Student: A proline, one of a back-to-back pair, marks a surface loop of our target, the antibiotic biosynthesis monooxygenase from Mycobacterium. An 87-residue minibinder lies against that loop.

The target sequence is: MPVTVILELKFKPEAVAAGREVMGRALQDTRAFDGNLQTDVLVNEDDEAHWLIYELWDTVEADEAYRRFRAGEGRLTELPALLAAPPVKIRYLSSDI

The starting binder is: MSIEEKVFDVLEQFAEEIDRDFEAEIIDIDEDVLVVEVRRYKDGEEIGELVIFLNEDTNEAYVMLSDDDGEGYDDDDEFRYYRFKLR

The predicted pose of the binder on its target:
Amino acid sequence: MPVTVILELKFKPEAVAAGREVMGRALQDTRAFDGNLQTDVLVNEDDEAHWLIYELWDTVEADEAYRRFRAGEGRLTELPALLAAPPVKIRYLSSDI
Amino acid sequence: MSIEEKVFDVLEQFAEEIDRDFEAEIIDIDEDVLVVEVRRYKDGEEIGELVIFLNEDTNEAYVMLSDDDGEGYDDDDEFRYYRFKLR
């Protein structure tokens, strides 16, 4: 059963360009990861520093394997210093409506 | 309480509850967004960084590790937070 993960990132205003560089590289790995069906970067039209990363995963297990990668070998060590707020990540199930 | 005083309070709580085996140096304070970068040292060598997010509305602080020295194989959380109340 596919699952959706929404990751909210709020960058420091001066760090947006660095954020594009870091996340541009990171999301290449994300899009290539087994079970990733789609990954999009959505930018708030009123605040270029406020992003949502939309991720669609084939299964919960694929999402969890990806998170283990990012918790270890794939950790984005450059990302925390670019942020103005802690990231918010929520996993959603699709509705039948 | 000043931003520096809040940071020292947070670092004291972190040392008491999580890990006290390091020396801390504040390397940047962003007063506009209330974010503080802290470098950690052990025996004079840099061992990592912390980022502290201060929320004055809720009187909370979030401590996030920027890097890891390779010991996280049982941790599935890609974003490690430690939450503290400002005292």

Tutor: Every structure and outcome here is computed, with nothing measured in a lab.

Student: The first round changes binder Asp67 to Ser, on strand 4, where Asp only grazes target Thr77. What happens?

Tutor: It brings a large predicted loss, so the starting design remains our baseline. The variant has no reliable pose, which that faint contact doesn't explain.

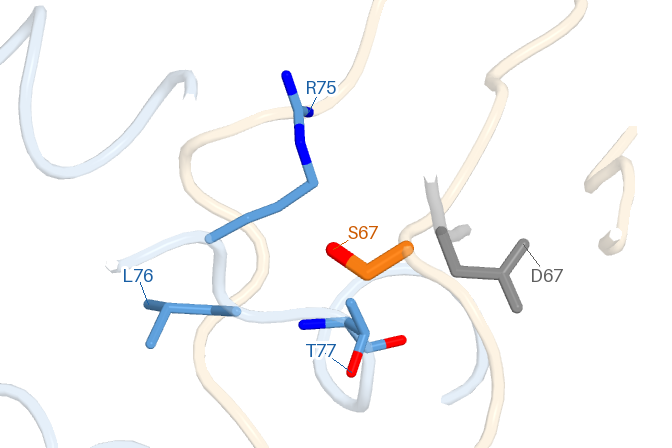
Binder Asp67 (gray) to Ser (orange), overlaid on the baseline pose, with target Arg75, Leu76 and Thr77 in blue. The close-ups each come from a single predicted structure, whose polar contacts are dashed; the text follows the consensus of the predictions, so the two can differ.

Student: What about binder Phe53 to Trp? On strand 3, Phe lies against target Leu83, Ala84, Ala85 and Pro86.

Tutor: Predicted binding is stronger, and Trp53 joins the baseline. It keeps those contacts, reaches target Pro80 and hydrogen-bonds to the Leu83 backbone. The larger ring probably helps by covering more nonpolar surface and supplying an NH donor that Phe lacks.

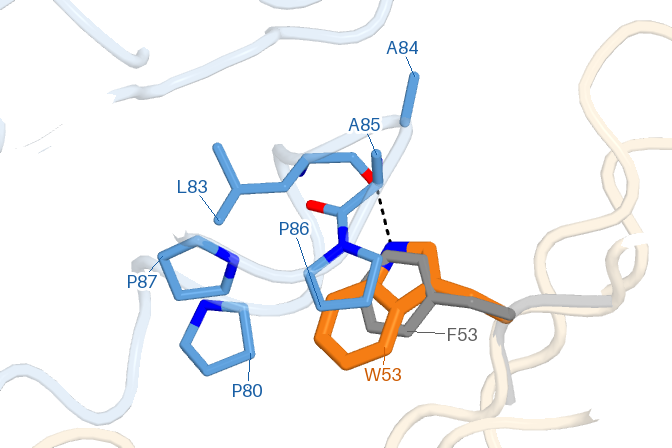
Binder Phe53 to Trp, with target Pro80 and Leu83 through Pro87.

Student: And binder Trp53 to Ile, replacing that ring along the target loop?

Tutor: The modelled interaction gets much weaker. Ile touches only target Ala84 and Ala85, the hydrogen bond disappears, and binder Met64 loses target Pro87. A short, branched side chain apparently cannot span this surface.

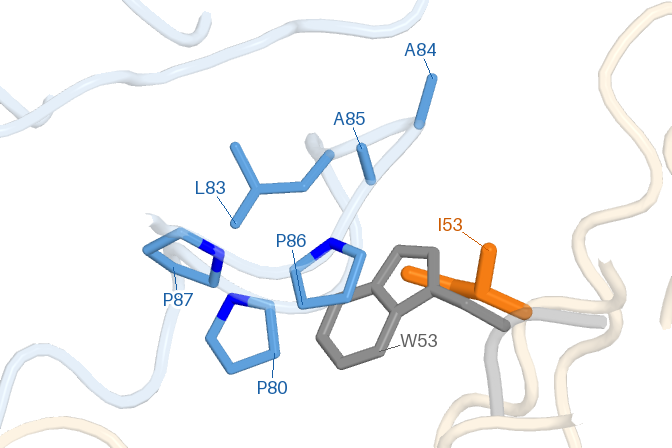
Binder Trp53 to Ile, with target Pro80 and Leu83 through Pro87.

Student: Binder Val51, also on strand 3, rests on target Pro80 and Ala81. How does Val51 to Phe fare?

Tutor: It is predicted to weaken binding. Phe keeps both partners, but binder Met64 loses target Pro87 and binder Ser66 loses Pro80. The added bulk may prop the neighbouring strand away.

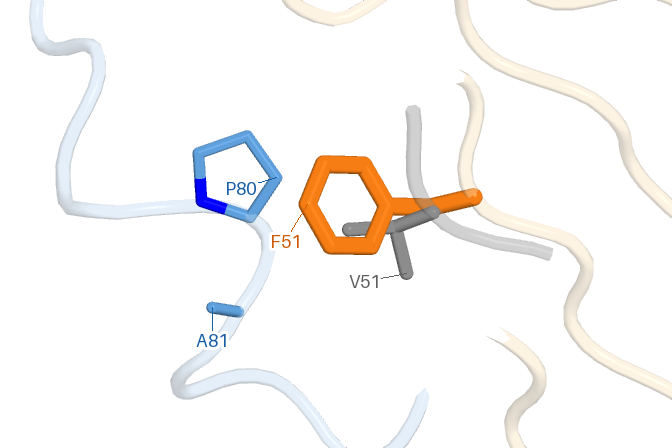
Binder Val51 to Phe, with target Pro80 and Ala81.

Student: Next is binder Met64 to Gln, on strand 4, where Met touches target Pro80 and Pro87.

Tutor: Predicted binding is far weaker. Gln retains only Pro80. Its length is similar, but a polar amide probably suits the proline rings less well than Met's greasy tip.

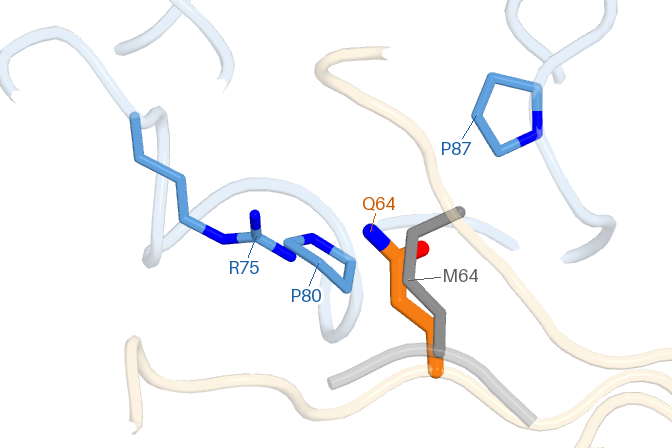
Binder Met64 to Gln, with target Arg75, Pro80 and Pro87.

Student: In the baseline, binder loop residue Asp77 forms a salt bridge with target Lys89. What does Asp77 to Arg do?

Tutor: It is predicted to impair binding severely, leaving no dependable pose. A positive charge may be repelled by target Lys89 and the nearby arginines.

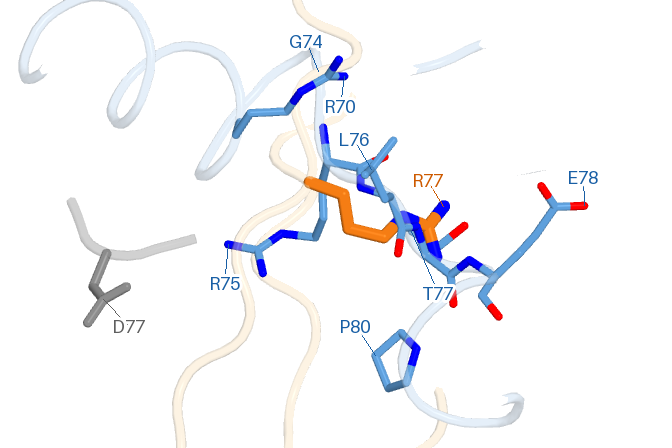
Binder Asp77 to Arg, overlaid on the baseline pose, with target Arg70, Arg75 and Glu78.

Student: In the same loop, binder Phe79 nestles against target Leu7, Leu79 and Pro87. What about Phe79 to Tyr?

Tutor: The predicted loss is large, and the binder's placement becomes uncertain. Tyr adds just a hydroxyl, which may be too polar or too bulky for this hydrophobic patch.

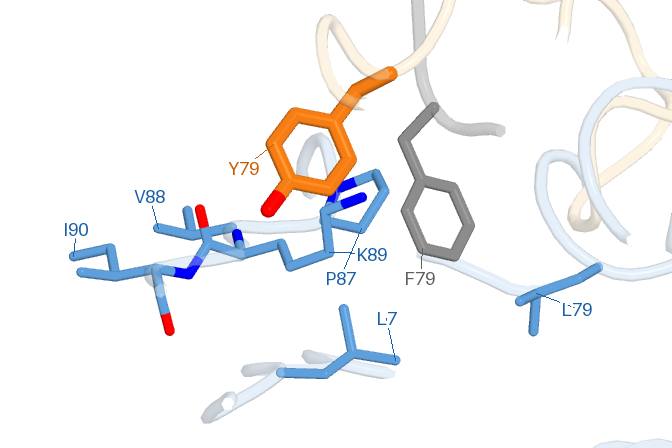
Binder Phe79 to Tyr, overlaid on the baseline pose, with target Leu7, Leu79 and Pro87.

Student: And binder Met64 to Tyr, at the position spanning target Pro80 and Pro87?

Tutor: The modelled interaction gets far weaker. The binder sits differently, with Tyr against target Pro86 instead. A rigid ring probably cannot fit where flexible Met does.

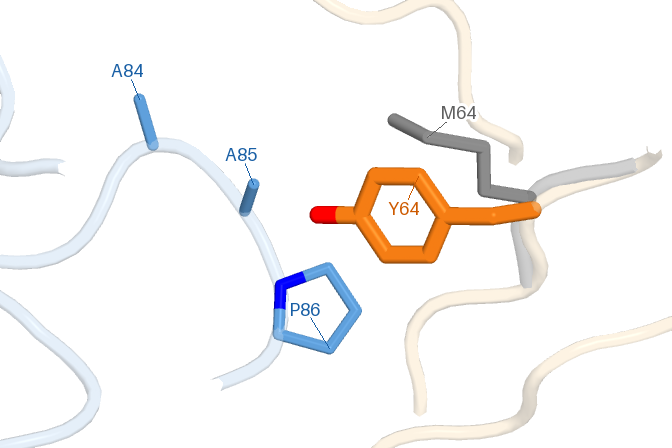
Binder Met64 to Tyr, with the old binder overlaid on the new pose beside target Ala84, Ala85 and Pro86.

Student: How about binder Phe79 to Ala, removing the ring that meets target Leu7, Leu79 and Pro87?

Tutor: That is predicted to weaken binding greatly. No trustworthy pose emerges, and a methyl group presumably leaves the patch unfilled.

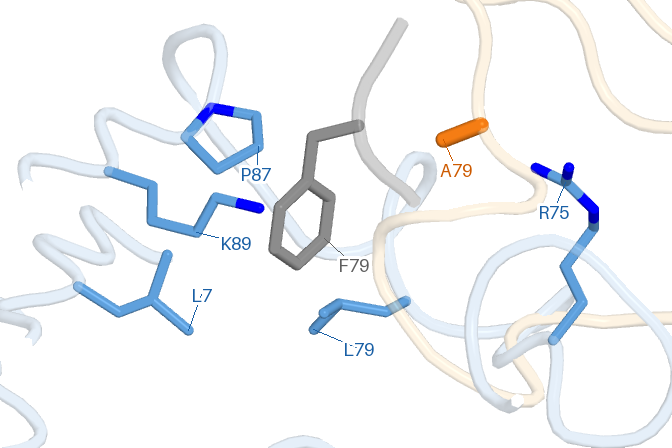
Binder Phe79 to Ala, overlaid on the baseline pose, with target Leu7, Leu79 and Pro87.

Student: Binder Trp53 covers target Pro80 and Leu83 through Pro86. What follows from Trp53 to Met?

Tutor: A large predicted loss follows, with no settled placement. Like Ile, Met is hydrophobic but lacks a broad, flat face, which this position seems to need.

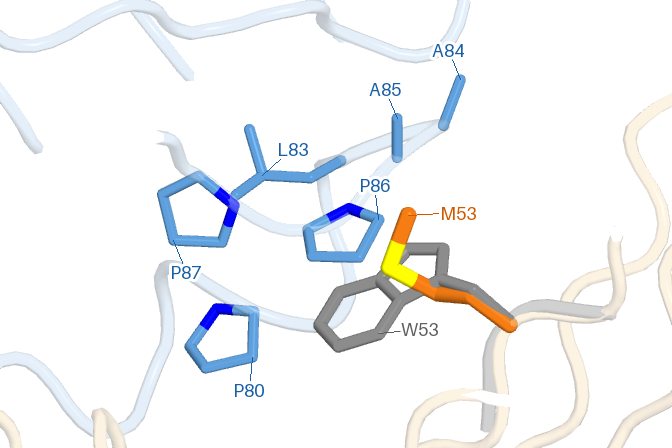
Binder Trp53 to Met, overlaid on the baseline pose, with target Pro80 and Leu83 through Pro87.

Student: What about binder Asp77 to Glu, lengthening the acid paired with target Lys89?

Tutor: Predicted binding is essentially unchanged, and the baseline keeps Asp. Glu merely brushes target Ala71, the salt bridge goes, and binder Glu78 stops packing against Lys89. The bridge from position 77 therefore looks dispensable.

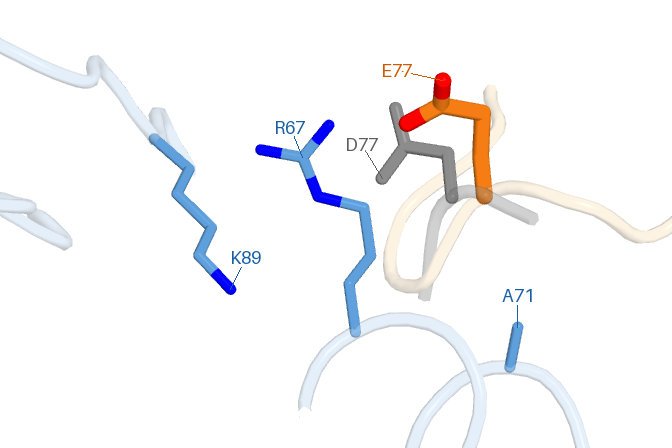
Binder Asp77 to Glu, with target Arg67, Ala71 and Lys89.

Student: Next door, binder Asp76 leans on target Arg68. What does Asp76 to Phe do?

Tutor: The modelled interaction stays about level, so the substitution isn't kept. Phe touches target Arg67 and Arg68, and binder Asp68 gains a backbone hydrogen bond to target Arg75. Extra contacts need not mean a predicted gain.

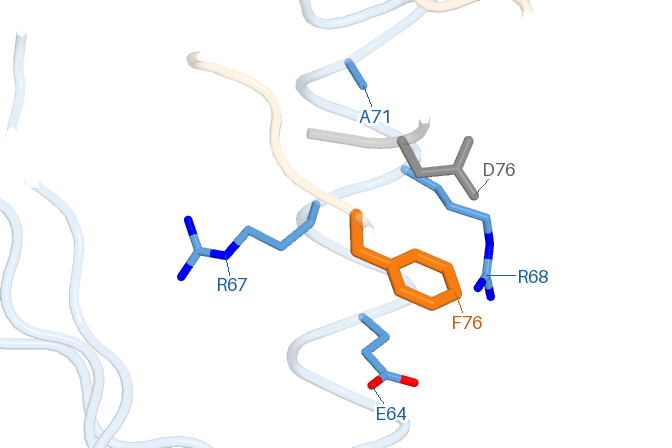
Binder Asp76 to Phe, with target Glu64, Arg67, Arg68 and Ala71.

Student: On strand 4, binder Tyr62 lies against target Pro86. And Tyr62 to His?

Tutor: Predicted binding is much weaker, and the pose is unreliable. Aromatic faces pair well with proline, and the smaller, more polar His may do so poorly here.

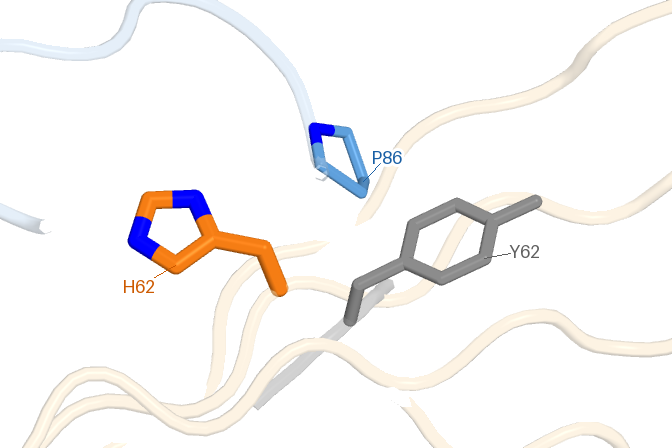
Binder Tyr62 to His, with target Pro86.

Student: How does binder Asp77 to Tyr go, again replacing the partner of target Lys89?

Tutor: It is predicted to impair binding. Tyr only skims target Ala71 and Arg75, and binder Glu78 loses its packing against Lys89. Glu77 gives up the same contacts harmlessly, so the missing negative charge or added bulk may be responsible.

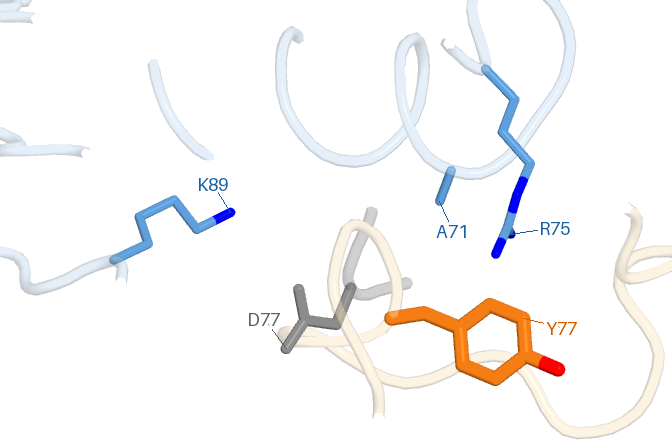
Binder Asp77 to Tyr, with target Ala71, Arg75 and Lys89.

Student: And binder Phe79 to Leu, facing target Leu7, Leu79 and Pro87?

Tutor: This round gives a large predicted loss, with no convincing pose. Taken with Tyr and Ala, it suggests the patch needs Phe's shape as well as its hydrophobicity.

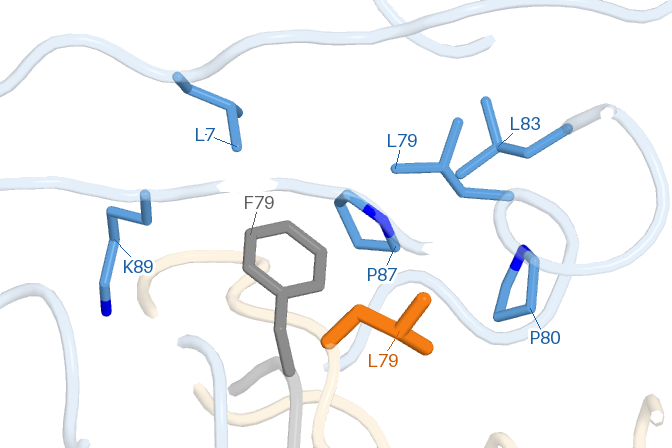
Binder Phe79 to Leu, overlaid on the baseline pose, with target Leu7, Leu79 and Pro87.

Student: What about binder Asp67 to Ser on the current baseline, where Asp hardly reaches target Thr77?

Tutor: This time it is predicted to improve binding, and Ser67 is carried forward. Ser settles against Thr77, perhaps because a small, neutral group approaches more easily. The same substitution gives a large predicted loss alongside binder Phe53, so its value appears to depend on Trp53, possibly because Trp steadies the pose.

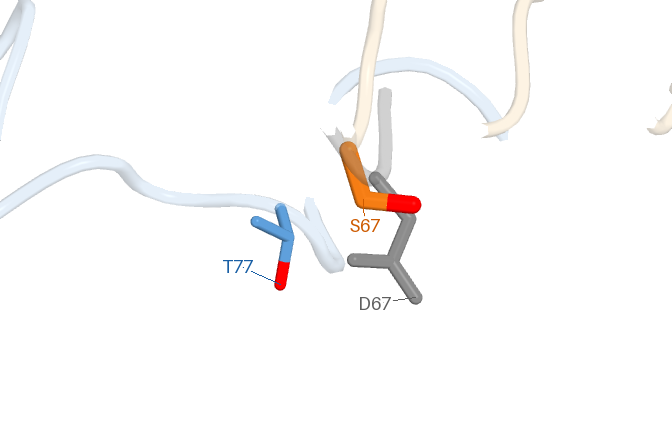
Binder Asp67 to Ser, with target Thr77.

Student: Binder loop residue Glu78 forms salt bridges with target Arg67 and Lys89, and lies against Arg70, Ala71 and Lys89. What of Glu78 to Trp?

Tutor: The modelled interaction gets weaker, so Glu stays. Trp touches target Arg70, Ala71, Leu76 and Leu79, but that packing apparently cannot repay the lost salt bridges.

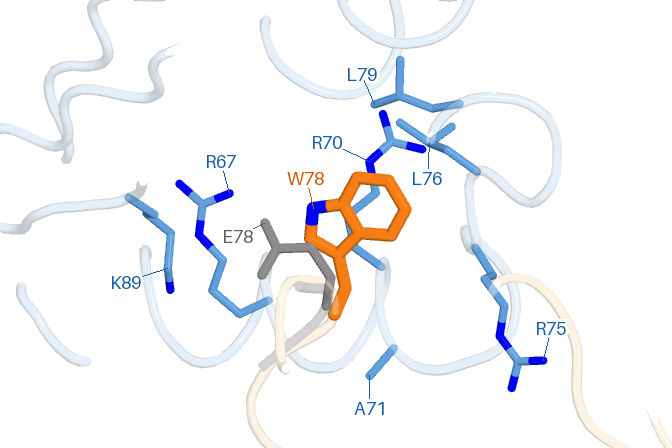
Binder Glu78 to Trp, with target Arg67, Arg70, Ala71, Leu76, Leu79 and Lys89.

Student: Which design comes out best overall?

Tutor: The one carrying Phe53 to Trp and Asp67 to Ser. Its interface is confidently modelled, and predicted binding is far stronger than at the start.

Its sequence is: MSIEEKVFDVLEQFAEEIDRDFEAEIIDIDEDVLVVEVRRYKDGEEIGELVIWLNEDTNEAYVMLSSDDGEGYDDDDEFRYYRFKLR

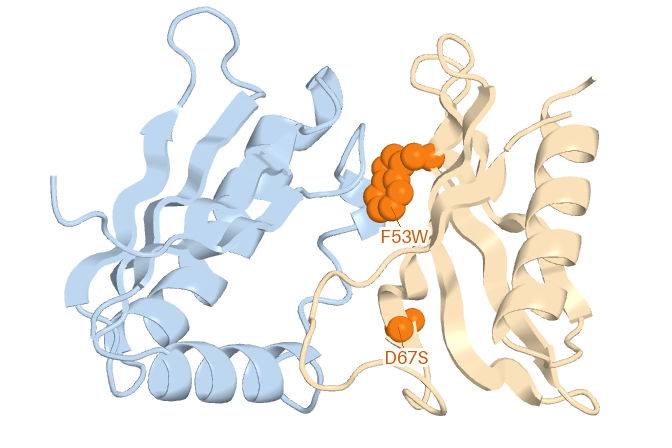
The final complex, with the target pale blue, the binder pale orange and the substituted side chains, Trp53 and Ser67, as orange spheres.

Student: So what does this target want from a binder?

Tutor: The predictions favor closely fitted nonpolar side chains around its proline-rich stretch. That means binder Trp53 along the loop, bonding to the target Leu83 backbone, binder Tyr62 on target Pro86, flexible binder Met64 between target Pro80 and Pro87, and binder Phe79 against target Leu7, Leu79 and Pro87.

Around that core, they favor a compact Val at binder position 51, Ser at 67 once Trp53 is present, and acids facing the target's basic residues: Asp or Glu at 77 and Glu at 78. They disfavor shrinking the core aromatics, adding polarity at 62, 64 or 79, forcing rings into 51 or 64, and removing or reversing the charge of that acidic pair.